The starting design was a 119-residue nanobody directed at a SAM-dependent methyltransferase from the Patescibacteria group, possibly represented by a single domain. All structures and binding outcomes described here came from computational prediction, not experiment.

Target sequence: MTTSNLLKHTSHNPLQQLLIRNYYQRLIALLKKLPVVSILDAGCGEGFTLNRLRSERIGKQLSGIDNSTAALKLAIKIHPRFHYTAGNIYKLPYPAGKFDLVICTEVLEHLQYPVTAVNEVKRVSQKYCLFSVPHEPWFRLVNFFRGKYISTWGNHPEHIQHWSKMSFSRLISQTGLKLIAEITAFPWLIILAKKNHSN

Starting nanobody sequence: QVQLVESGGGLVQAGGSLRLSCAASGSISNWVVQGWYRQAPGKQRELVAAIFSGGNILYADSVKGRFTISRDNAKNTVYLQMNSLKPGDTAVYYCNLILRRGSAFGDYWGQGTQVTVSS

Predicted complex (target, then binder):
């Protein structure tokens, strides 16, 4: 939830800070080479990703949308320099192709209909989309064979969607987006995709 | 809920060895990283070593080559083998566990175990 995201980004634990720093380093490396001006962060929460994009000089017109008024209230207070809108990722209040790049990070794992959300992100994007989700790694099965754990490991109760690298790639590509990059930024997966040519 | 119990601390002469253990109970299937911190009197808590569920290991420069972190996945227990101990290693050692909780992290600590290295 948005409060949990705020705690993650303000943690004093060096190990948590290392994980967050690695995530953003990998995210920025993918985006820095893109010729983009307008950016939407769909599911922007408290605006931490938007603030990082600004500090790295990625894009010029940075906007955020989130369905949590509590998260947006904090975003306006903490990161006041961006255009924030309350809205629903299943029906984004923008015309097709409004933004050069749409970012959707840490959102899809909470959704009942993630394909619908990916299609809306695709629709409002002119050219590029970036997605990230928690990595639900296959090594749980390996540990079962090696370590004699009980038959199943529990998933985190706040997640209703769980993805391997393959299933996450399939989720995105089934909407017709072309995958440009697929990387792991432990413990997250990141996909950069673009819209196909109309011809 | 998650509980961490450290053991293996004590008094040891310089040059000696100790092995710390940290047993985790509760549901930790989504663990991300376990680590050891230490805090000497009058100093800030500092990271000593960490082991990530992906296999990577991190050490503080001050303990490289002397300390070894390892994990027994079957017992949900992390270890810190401390060799060639110096009086400057005297501290309370804390076990830390970070696990994924939704879009955030669960952050759990043990009560600490005292390590005292006499000269």
């Amino acid at each position: 939830m948005t409060t949990s995201n705020l705690l993650k980004h303000t943690s004093h634990n060096p190990l948590q800070q290392l994980l967050i720093r690695n995530y953003y380093q990998r995210l920025i490396a993918l985006l820095k080479k893109l010729p983009v001006v307008s950016i939407l962060d769909a599911g922007c929460g408290e605006g931490f990703t938007l603030n990082r994009l600004r500090s790295e000089r990625i894009g010029k017109q940075l906007s955020g949308i989130d369905n949590s008024t509590a998260a947006l209230k904090l975003a306006i207070k903490i990161h006041p320099r961006f255009h924030y809108t309350a809205g629903n990722i299943y029906k984004l209040p923008y015309p097709a192709g409004k933004f050069d790049l749409v970012i959707c990070t840490e959102v899809l794992e909470h959704l009942q209909y993630p394909v619908t959300a990916v299609n809306e992100v695709k629709r409002v994007s002119q050219k590029y989309c970036l997605f990230s989700v928690p990595h639900e790694p296959w090594f749980r099965l390996v540990n079962f064979f090696r370590g004699k754990y009980i038959s199943t490991w529990g998933n985190h109760p706040e997640h209703i969607q769980h993805w391997s690298k393959m299933s996450f790639s399939r989720l995105i590509s089934q909407t017709g987006l072309k995958l440009i990059a697929e990387i792991t930024a432990f413990p997250w997966l990141i996909i950069l995709a673009k819209k196909n040519h109309s011809n | 809920q998650v509980q961490l119990v450290e053991s293996g601390g004590g008094l040891v002469q310089a040059g000696g060895s100790l092995r710390l253990s940290c047993a985790a109970s509760g549901s930790i299937s989504n663990w991300v990283v376990q680590g050891w911190y230490r805090q000497a009197p009058g100093k800030q808590r500092e990271l000593v070593a960490a082991i990530f569920s992906g296999g990577n290991i991190l050490y503080a420069d001050s303990v490289k080559g002397r300390f070894t972190i390892s994990r027994d996945n079957a017992k949900n227990t992390v270890y810190l083998q401390m060799n060639s101990l110096k009086p400057g290693d005297t501290a309370v050692y804390y076990c830390n566990l970070i696990l994924r909780r939704g879009s955030a992290f669960g952050d759990y600590w043990g009560q600490g175990t005292q390590v005292t290295v006499s000269s």

Residues were numbered sequentially along each chain, without an antibody numbering scheme. The nanobody's Val33, Tyr37, Leu47, Ala50 and Ile98 surrounded Leu15 on a target helix, while its Val32 and Phe52 lay against target Leu19 and Phe186. Tyr37, Asn96 and Asp107 hydrogen-bonded to target Asn13, and CDR3 reached toward target Pro134 and Trp188. Each variant was built on the best design so far, called the template.

## Variant 1

Nanobody Gly35, which grazed target Leu15, and Ala50, which rested on it, were both changed to Thr. The complex was predicted to be far weaker than the template's. No reliable pose emerged, perhaps because branched side chains crowded the space that Leu15 occupied.

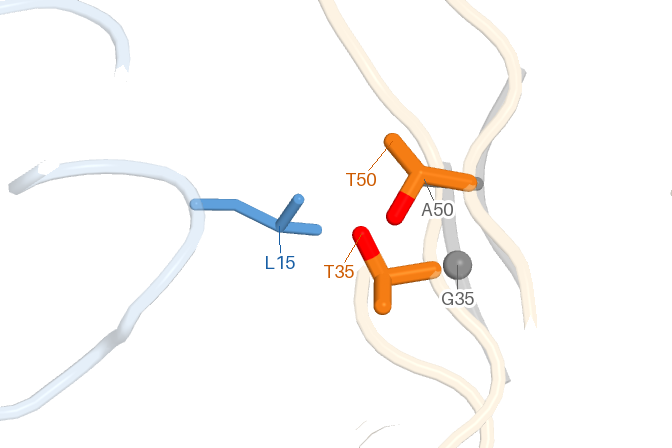
Gly35 to Thr and Ala50 to Thr beside target Leu15, overlaid on the earlier pose, with old side chains gray, new ones orange and target residues blue. Each close-up shows one of several predicted models, with close polar atoms joined by dashes; only those that persist from model to model count as bonds in the text.

## Variant 2

The edits were Val32 to Gln and Arg100 to Val. The valine had touched target Leu19, Phe186 and Pro187, and the arginine target Pro134. One would expect this variant to bind more weakly than the template. Its placement was uncertain; a polar amide may have suited the hydrophobic patch poorly.

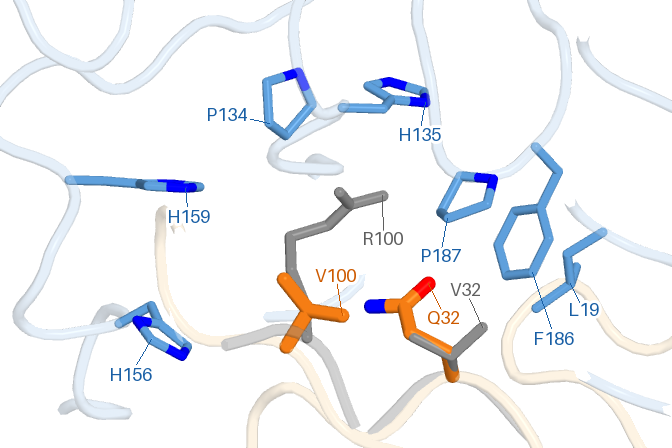
Val32 to Gln and Arg100 to Val on the earlier pose, near target Leu19, Pro134 and Phe186.

## Variant 3

Val33, against target Leu15, became Tyr, and Asn96, hydrogen-bonded to target Asn13, became Ser. Predicted recognition of the target was much poorer, with no dependable pose. Tyrosine may have been too bulky, or serine too short to reach Asn13.

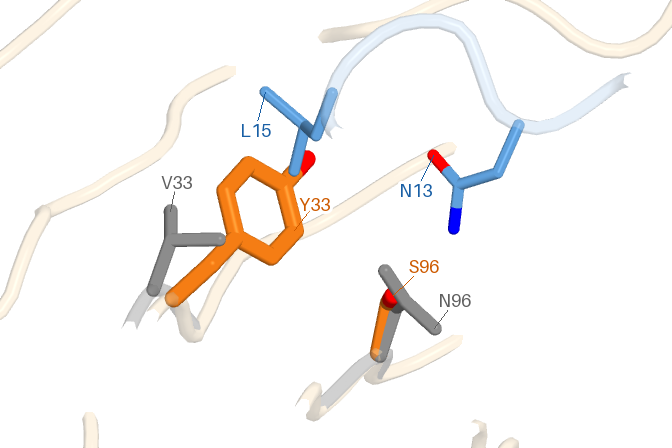
Val33 to Tyr and Asn96 to Ser on the earlier pose, with target Asn13 and Leu15.

## Variant 4

This variant combined Ile28 to Thr, Arg100 to Pro and Arg101 to Val. Only Arg100 had a steady target contact, with Pro134. Predicted affinity stayed about the same, and the template was retained. None of the new residues engaged the target, but the pose shifted and nanobody Phe105 reached target Pro187. Arg100 thus seemed dispensable, casting suspicion on Gln32 in variant 2.

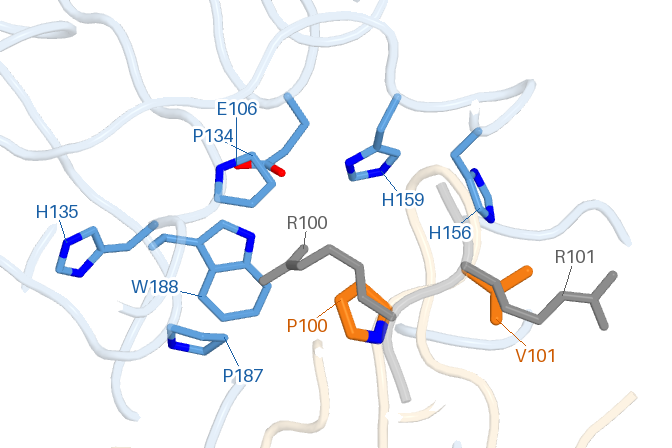
Arg100 to Pro and Arg101 to Val near target Pro134, His135 and Pro187.

## Variant 5

The edits were Val32 to Ile, Ser53 to Asp and Leu58 to Met. Val32 sat on the target's Leu19 patch, while Ser53 and Leu58 brushed target Phe186 and Leu18, respectively. The modelled complex was much weaker than the template's and had no well-defined arrangement. Extra bulk at position 32 or a charge beside Phe186 could have been responsible.

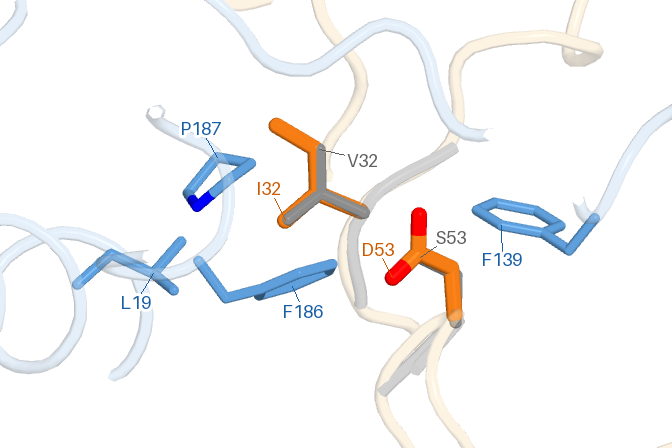
Val32 to Ile and Ser53 to Asp on the earlier pose, near target Leu19, Phe186 and Pro187.

## Variant 6

Ser29, then without a stable target contact, became Leu, and Ala50, against target Leu15, became Pro. One would expect far weaker binding than with the template. No convincing pose was found. Proline lacks a backbone NH and may have distorted the strand supporting Leu15.

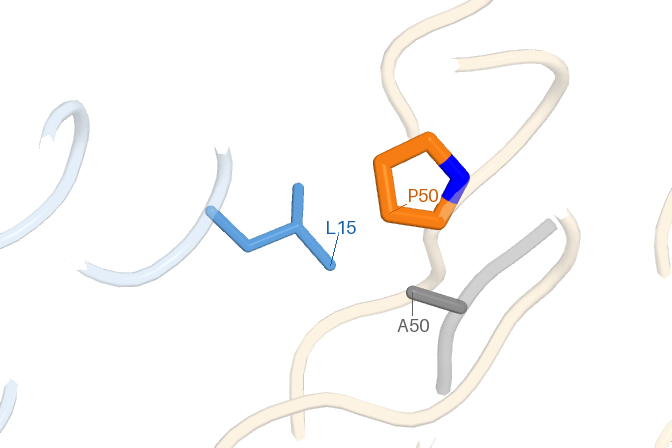
Ala50 to Pro beside target Leu15.

## Variant 7

Gly54, at the edge of target Phe186, became Asn, and Ser103, whose backbone hydrogen-bonded to target Lys8, became Phe. Predicted recognition was better, and this variant became the template. In a shifted pose, Asn54 lay against Phe186, Phe103 met target Glu106 and His110, and nanobody Arg100 hydrogen-bonded to the backbone of target His135. Both larger side chains probably buried more surface, though their contributions could not be separated.

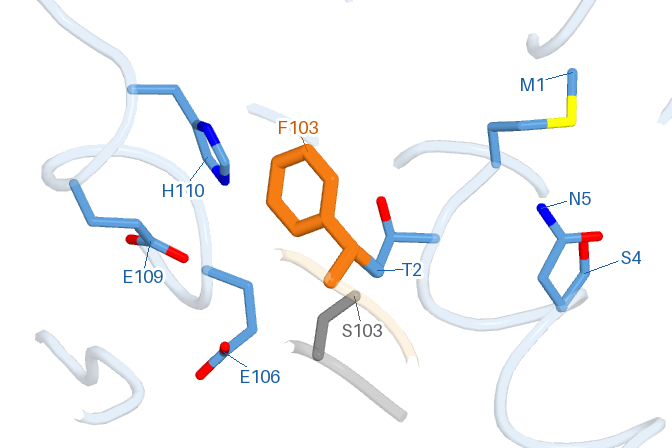
Ser103 to Phe near target Glu106, Glu109 and His110.

## Variant 8

The edits were Arg100 to Leu, Ala104 to Glu and Phe105 to Leu. Arg100 had contacted target Pro134, Pro187 and the His135 backbone; Ala104 had no steady partner; and Phe105 touched target Gln16, Leu19 and Trp188. Predicted affinity went up, and all three edits were carried forward.

Leu100 kept both proline contacts without the hydrogen bond, Leu105 kept its predecessor's partners, and Glu104 skimmed target Ser4 and Leu6. The pose moved again, adding target Tyr23, Ser132 and Val133 to the neighbors of nanobody Phe103. The smaller leucines may have let that ring settle deeper.

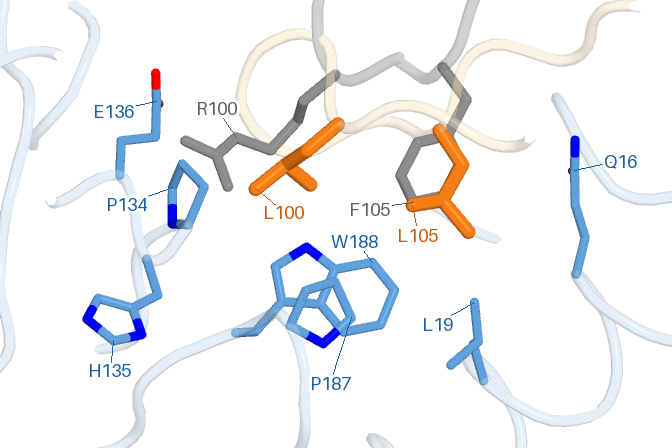
Arg100 to Leu and Phe105 to Leu among target Gln16, Leu19, Pro134, Pro187 and Trp188.

## Variant 9

Phe103 to Tyr was paired with Glu104 to Asp. Phe103 had filled a pocket of target Leu6, Tyr23, Glu106, Glu109, Ser132, Val133, Pro134 and Trp188, with a backbone hydrogen bond to Trp188; Glu104 made only glancing contacts. The complex was predicted to be less tight than the template's. Tyr103 lay instead against target Ser4, Asn5, Glu106 and His110, its backbone bonded to Lys8, while Asp104 hydrogen-bonded to target Ser4. The pocket may have had no room for a hydroxyl.

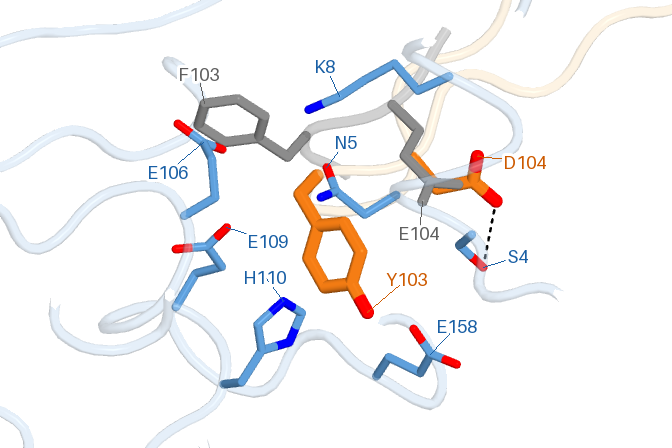
Phe103 to Tyr and Glu104 to Asp near target Ser4, Lys8, Glu106 and His110.

## Variant 10

Val32 became Phe and Phe52 became Gln; both had rested on target Leu19 and Phe186. One would expect this variant to bind far more weakly than the template. It lacked a credible pose, possibly through crowding at position 32, loss of the aromatic face at 52, or both.

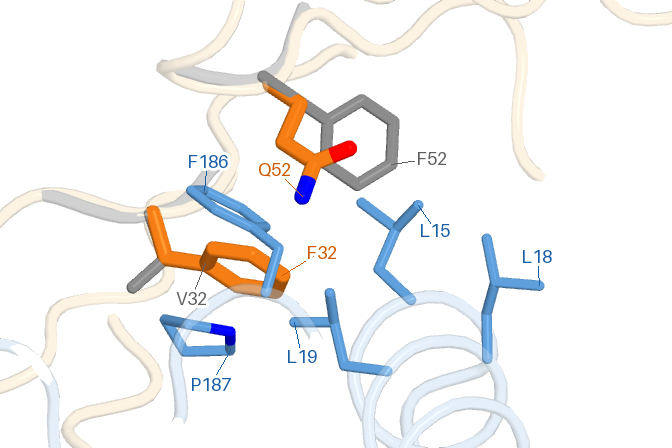
Val32 to Phe and Phe52 to Gln on the earlier pose, around target Leu19 and Phe186.

## Variant 11

Asn96, a partner of target Asn13, became Asp, and the pocket-filling Phe103 became Val. Recognition was poorer in the model. Asp96 preserved the hydrogen bond, whereas Val103 touched only target Glu106 and His110. The vacated pocket was the likelier cause.

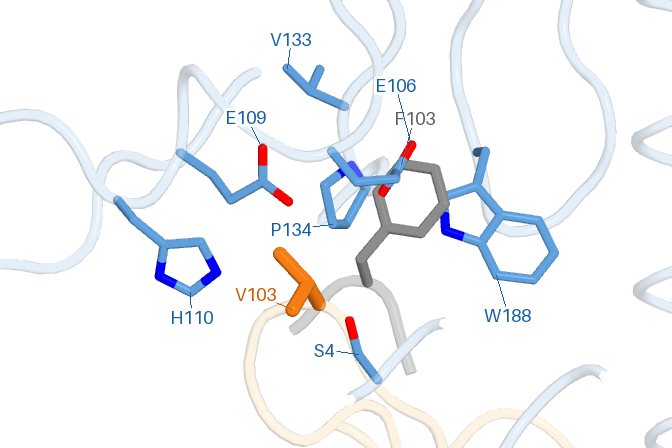
Phe103 to Val near target Glu106, His110, Pro134 and Trp188.

## Variant 12

Asn54, against target Phe186, reverted to Gly, and Asp107, hydrogen-bonded to target Asn13, became Gln. Predicted affinity fell sharply. Gln107 still bonded to Asn13 and also touched target Thr10, but both Gly54 and nanobody Phe52 lost hold of Phe186. Loosening of CDR2 was a plausible cause, although the lost charge at 107 may also have mattered.

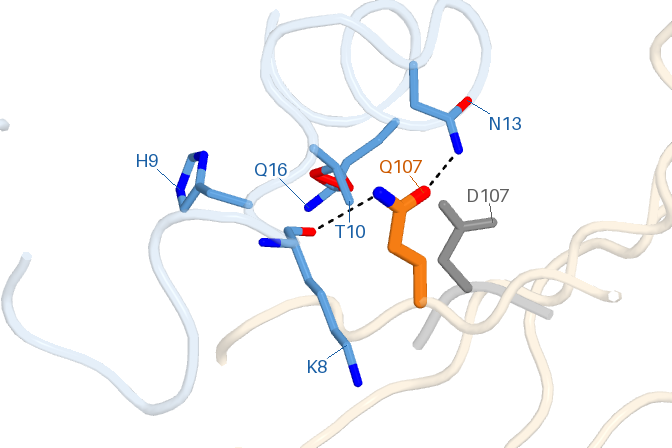
Asp107 to Gln near target Thr10, Asn13 and Gln16.

## Variant 13

The edits were Asn30 to Ile, Val33 to Tyr and Leu105 to Ser. Asn30 had grazed target Glu136, Val33 touched target Leu15, and Leu105 met target Gln16, Leu19 and Trp188. The computed complex was far weaker than the template's, with no trustworthy pose. Tyr33 was again suspect, and serine probably left a hydrophobic gap.

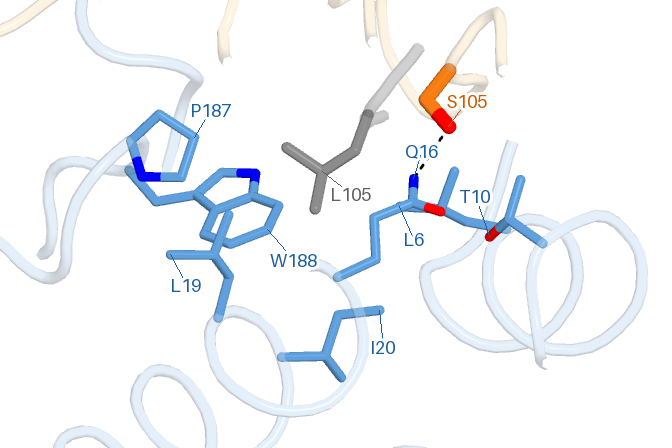
Leu105 to Ser near target Gln16, Leu19 and Trp188.

## Variant 14

Gly106, lightly touching target Gln16, became Ser, and Asp107, bonded to target Asn13, became His. One would expect much weaker binding than with the template. Ser106 made no lasting contact, and His107 merely brushed target Ser11, Asn13 and Gln16, although nanobody Leu100 gained target Trp188. The missing hydrogen bond or a less flexible loop may have been to blame.

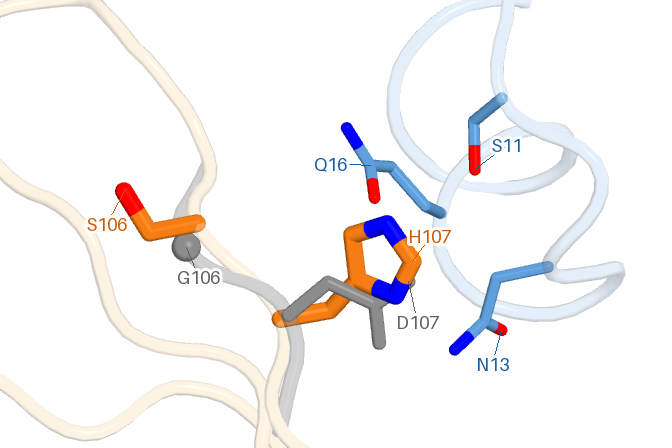
Gly106 to Ser and Asp107 to His beside target Ser11, Asn13 and Gln16.

## Variant 15

Val32 to Tyr, Leu105 to Gln and Asp107 to Arg altered two contacts with target Leu19 and one with target Asn13. Predicted recognition was far poorer, and the pose was unresolved. Added bulk, buried polarity and charge reversal could each have contributed.

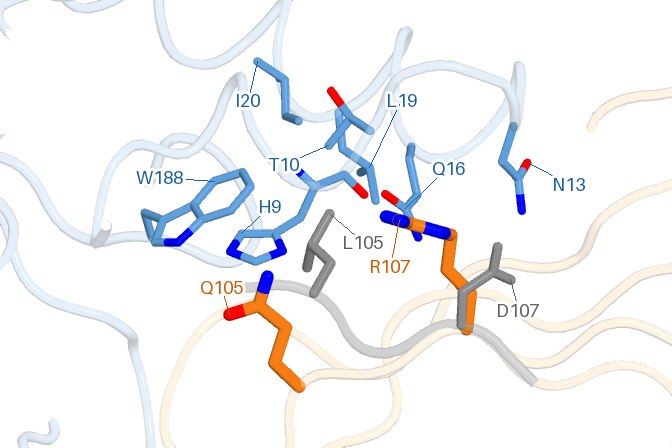
Leu105 to Gln and Asp107 to Arg on the earlier pose, near target Asn13, Leu19 and Trp188.

## Variant 16

The edits were Ser29 to Trp, Asn96 to Arg and Phe103 to Leu. In the template, these positions met the target's Trp138, Asn13 and Tyr23 pocket, respectively. Predicted affinity dropped steeply. Without a reliable pose the cause remained open, though arginine was probably too long for the cluster around Asn13.

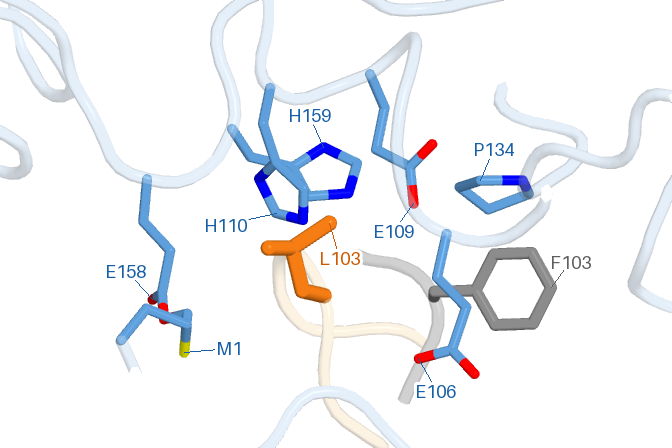
Phe103 to Leu on the earlier pose, near target Glu106, His110 and Pro134.

## Variant 17

Ser29, on target Trp138, became Gly; Phe52, on target Leu19 and Phe186, became Tyr; and Leu100, on target Pro134 and Pro187, became His. The complex was predicted to be much less tight than the template's. Gly29 lost its contact, Tyr52 kept both partners, and His100 added target His159 and Trp188. The pose shifted, and nanobody Phe103 lost target Tyr23, Ser132 and Val133, suggesting that the histidine had displaced it.

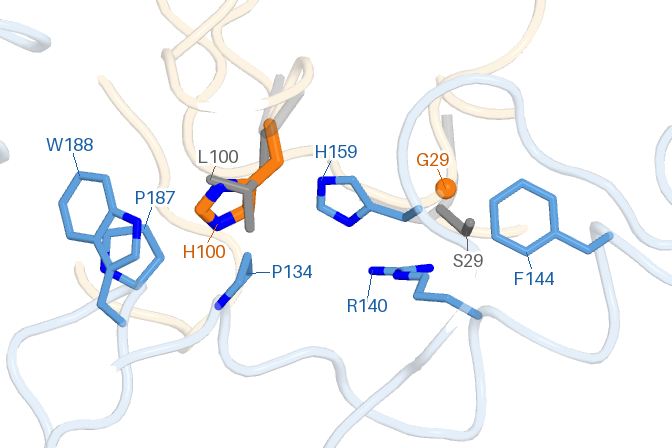
Ser29 to Gly and Leu100 to His near target Pro134, His159 and Trp188, with the old binder laid onto the new pose.

## Final design and target preferences

The best design was variant 8, carrying Gly54 to Asn, Arg100 to Leu, Ser103 to Phe, Ala104 to Glu and Phe105 to Leu. It was predicted to bind far better than the starting design, with moderate confidence in the interface.

Final nanobody sequence: QVQLVESGGGLVQAGGSLRLSCAASGSISNWVVQGWYRQAPGKQRELVAAIFSNGNILYADSVKGRFTISRDNAKNTVYLQMNSLKPGDTAVYYCNLILLRGFELGDYWGQGTQVTVSS

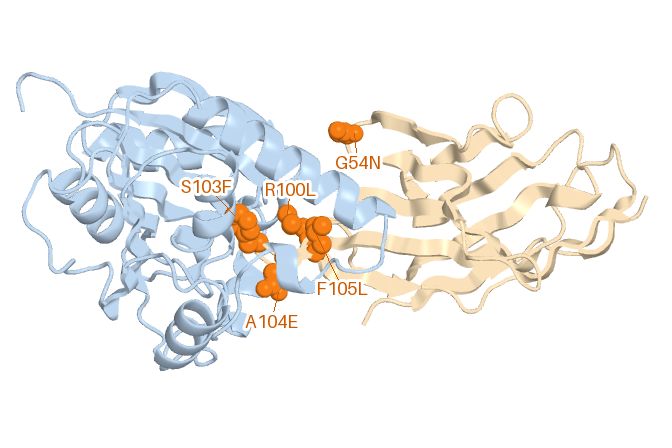
The final complex, with the target pale blue, the nanobody pale orange and side chains differing from the start as orange spheres.

Because edits came in groups, individual preferences remained inferences. The predictions favored Phe at nanobody position 103, seated by target Tyr23, Val133 and Trp188 and flanked by Leu100 and Leu105. They also favored Val32, Phe52 and Asn54 over target Phe186, compact Val33, Gly35 and Ala50 around target Leu15, and hydrogen bonds from Tyr37, Asn96 and Asp107 to target Asn13. They disfavored larger residues at 32, 33, 35 and 50, polar residues at 105, replacement of Asp107, and changes that drew Phe103 out of its pocket, even when new contacts formed elsewhere.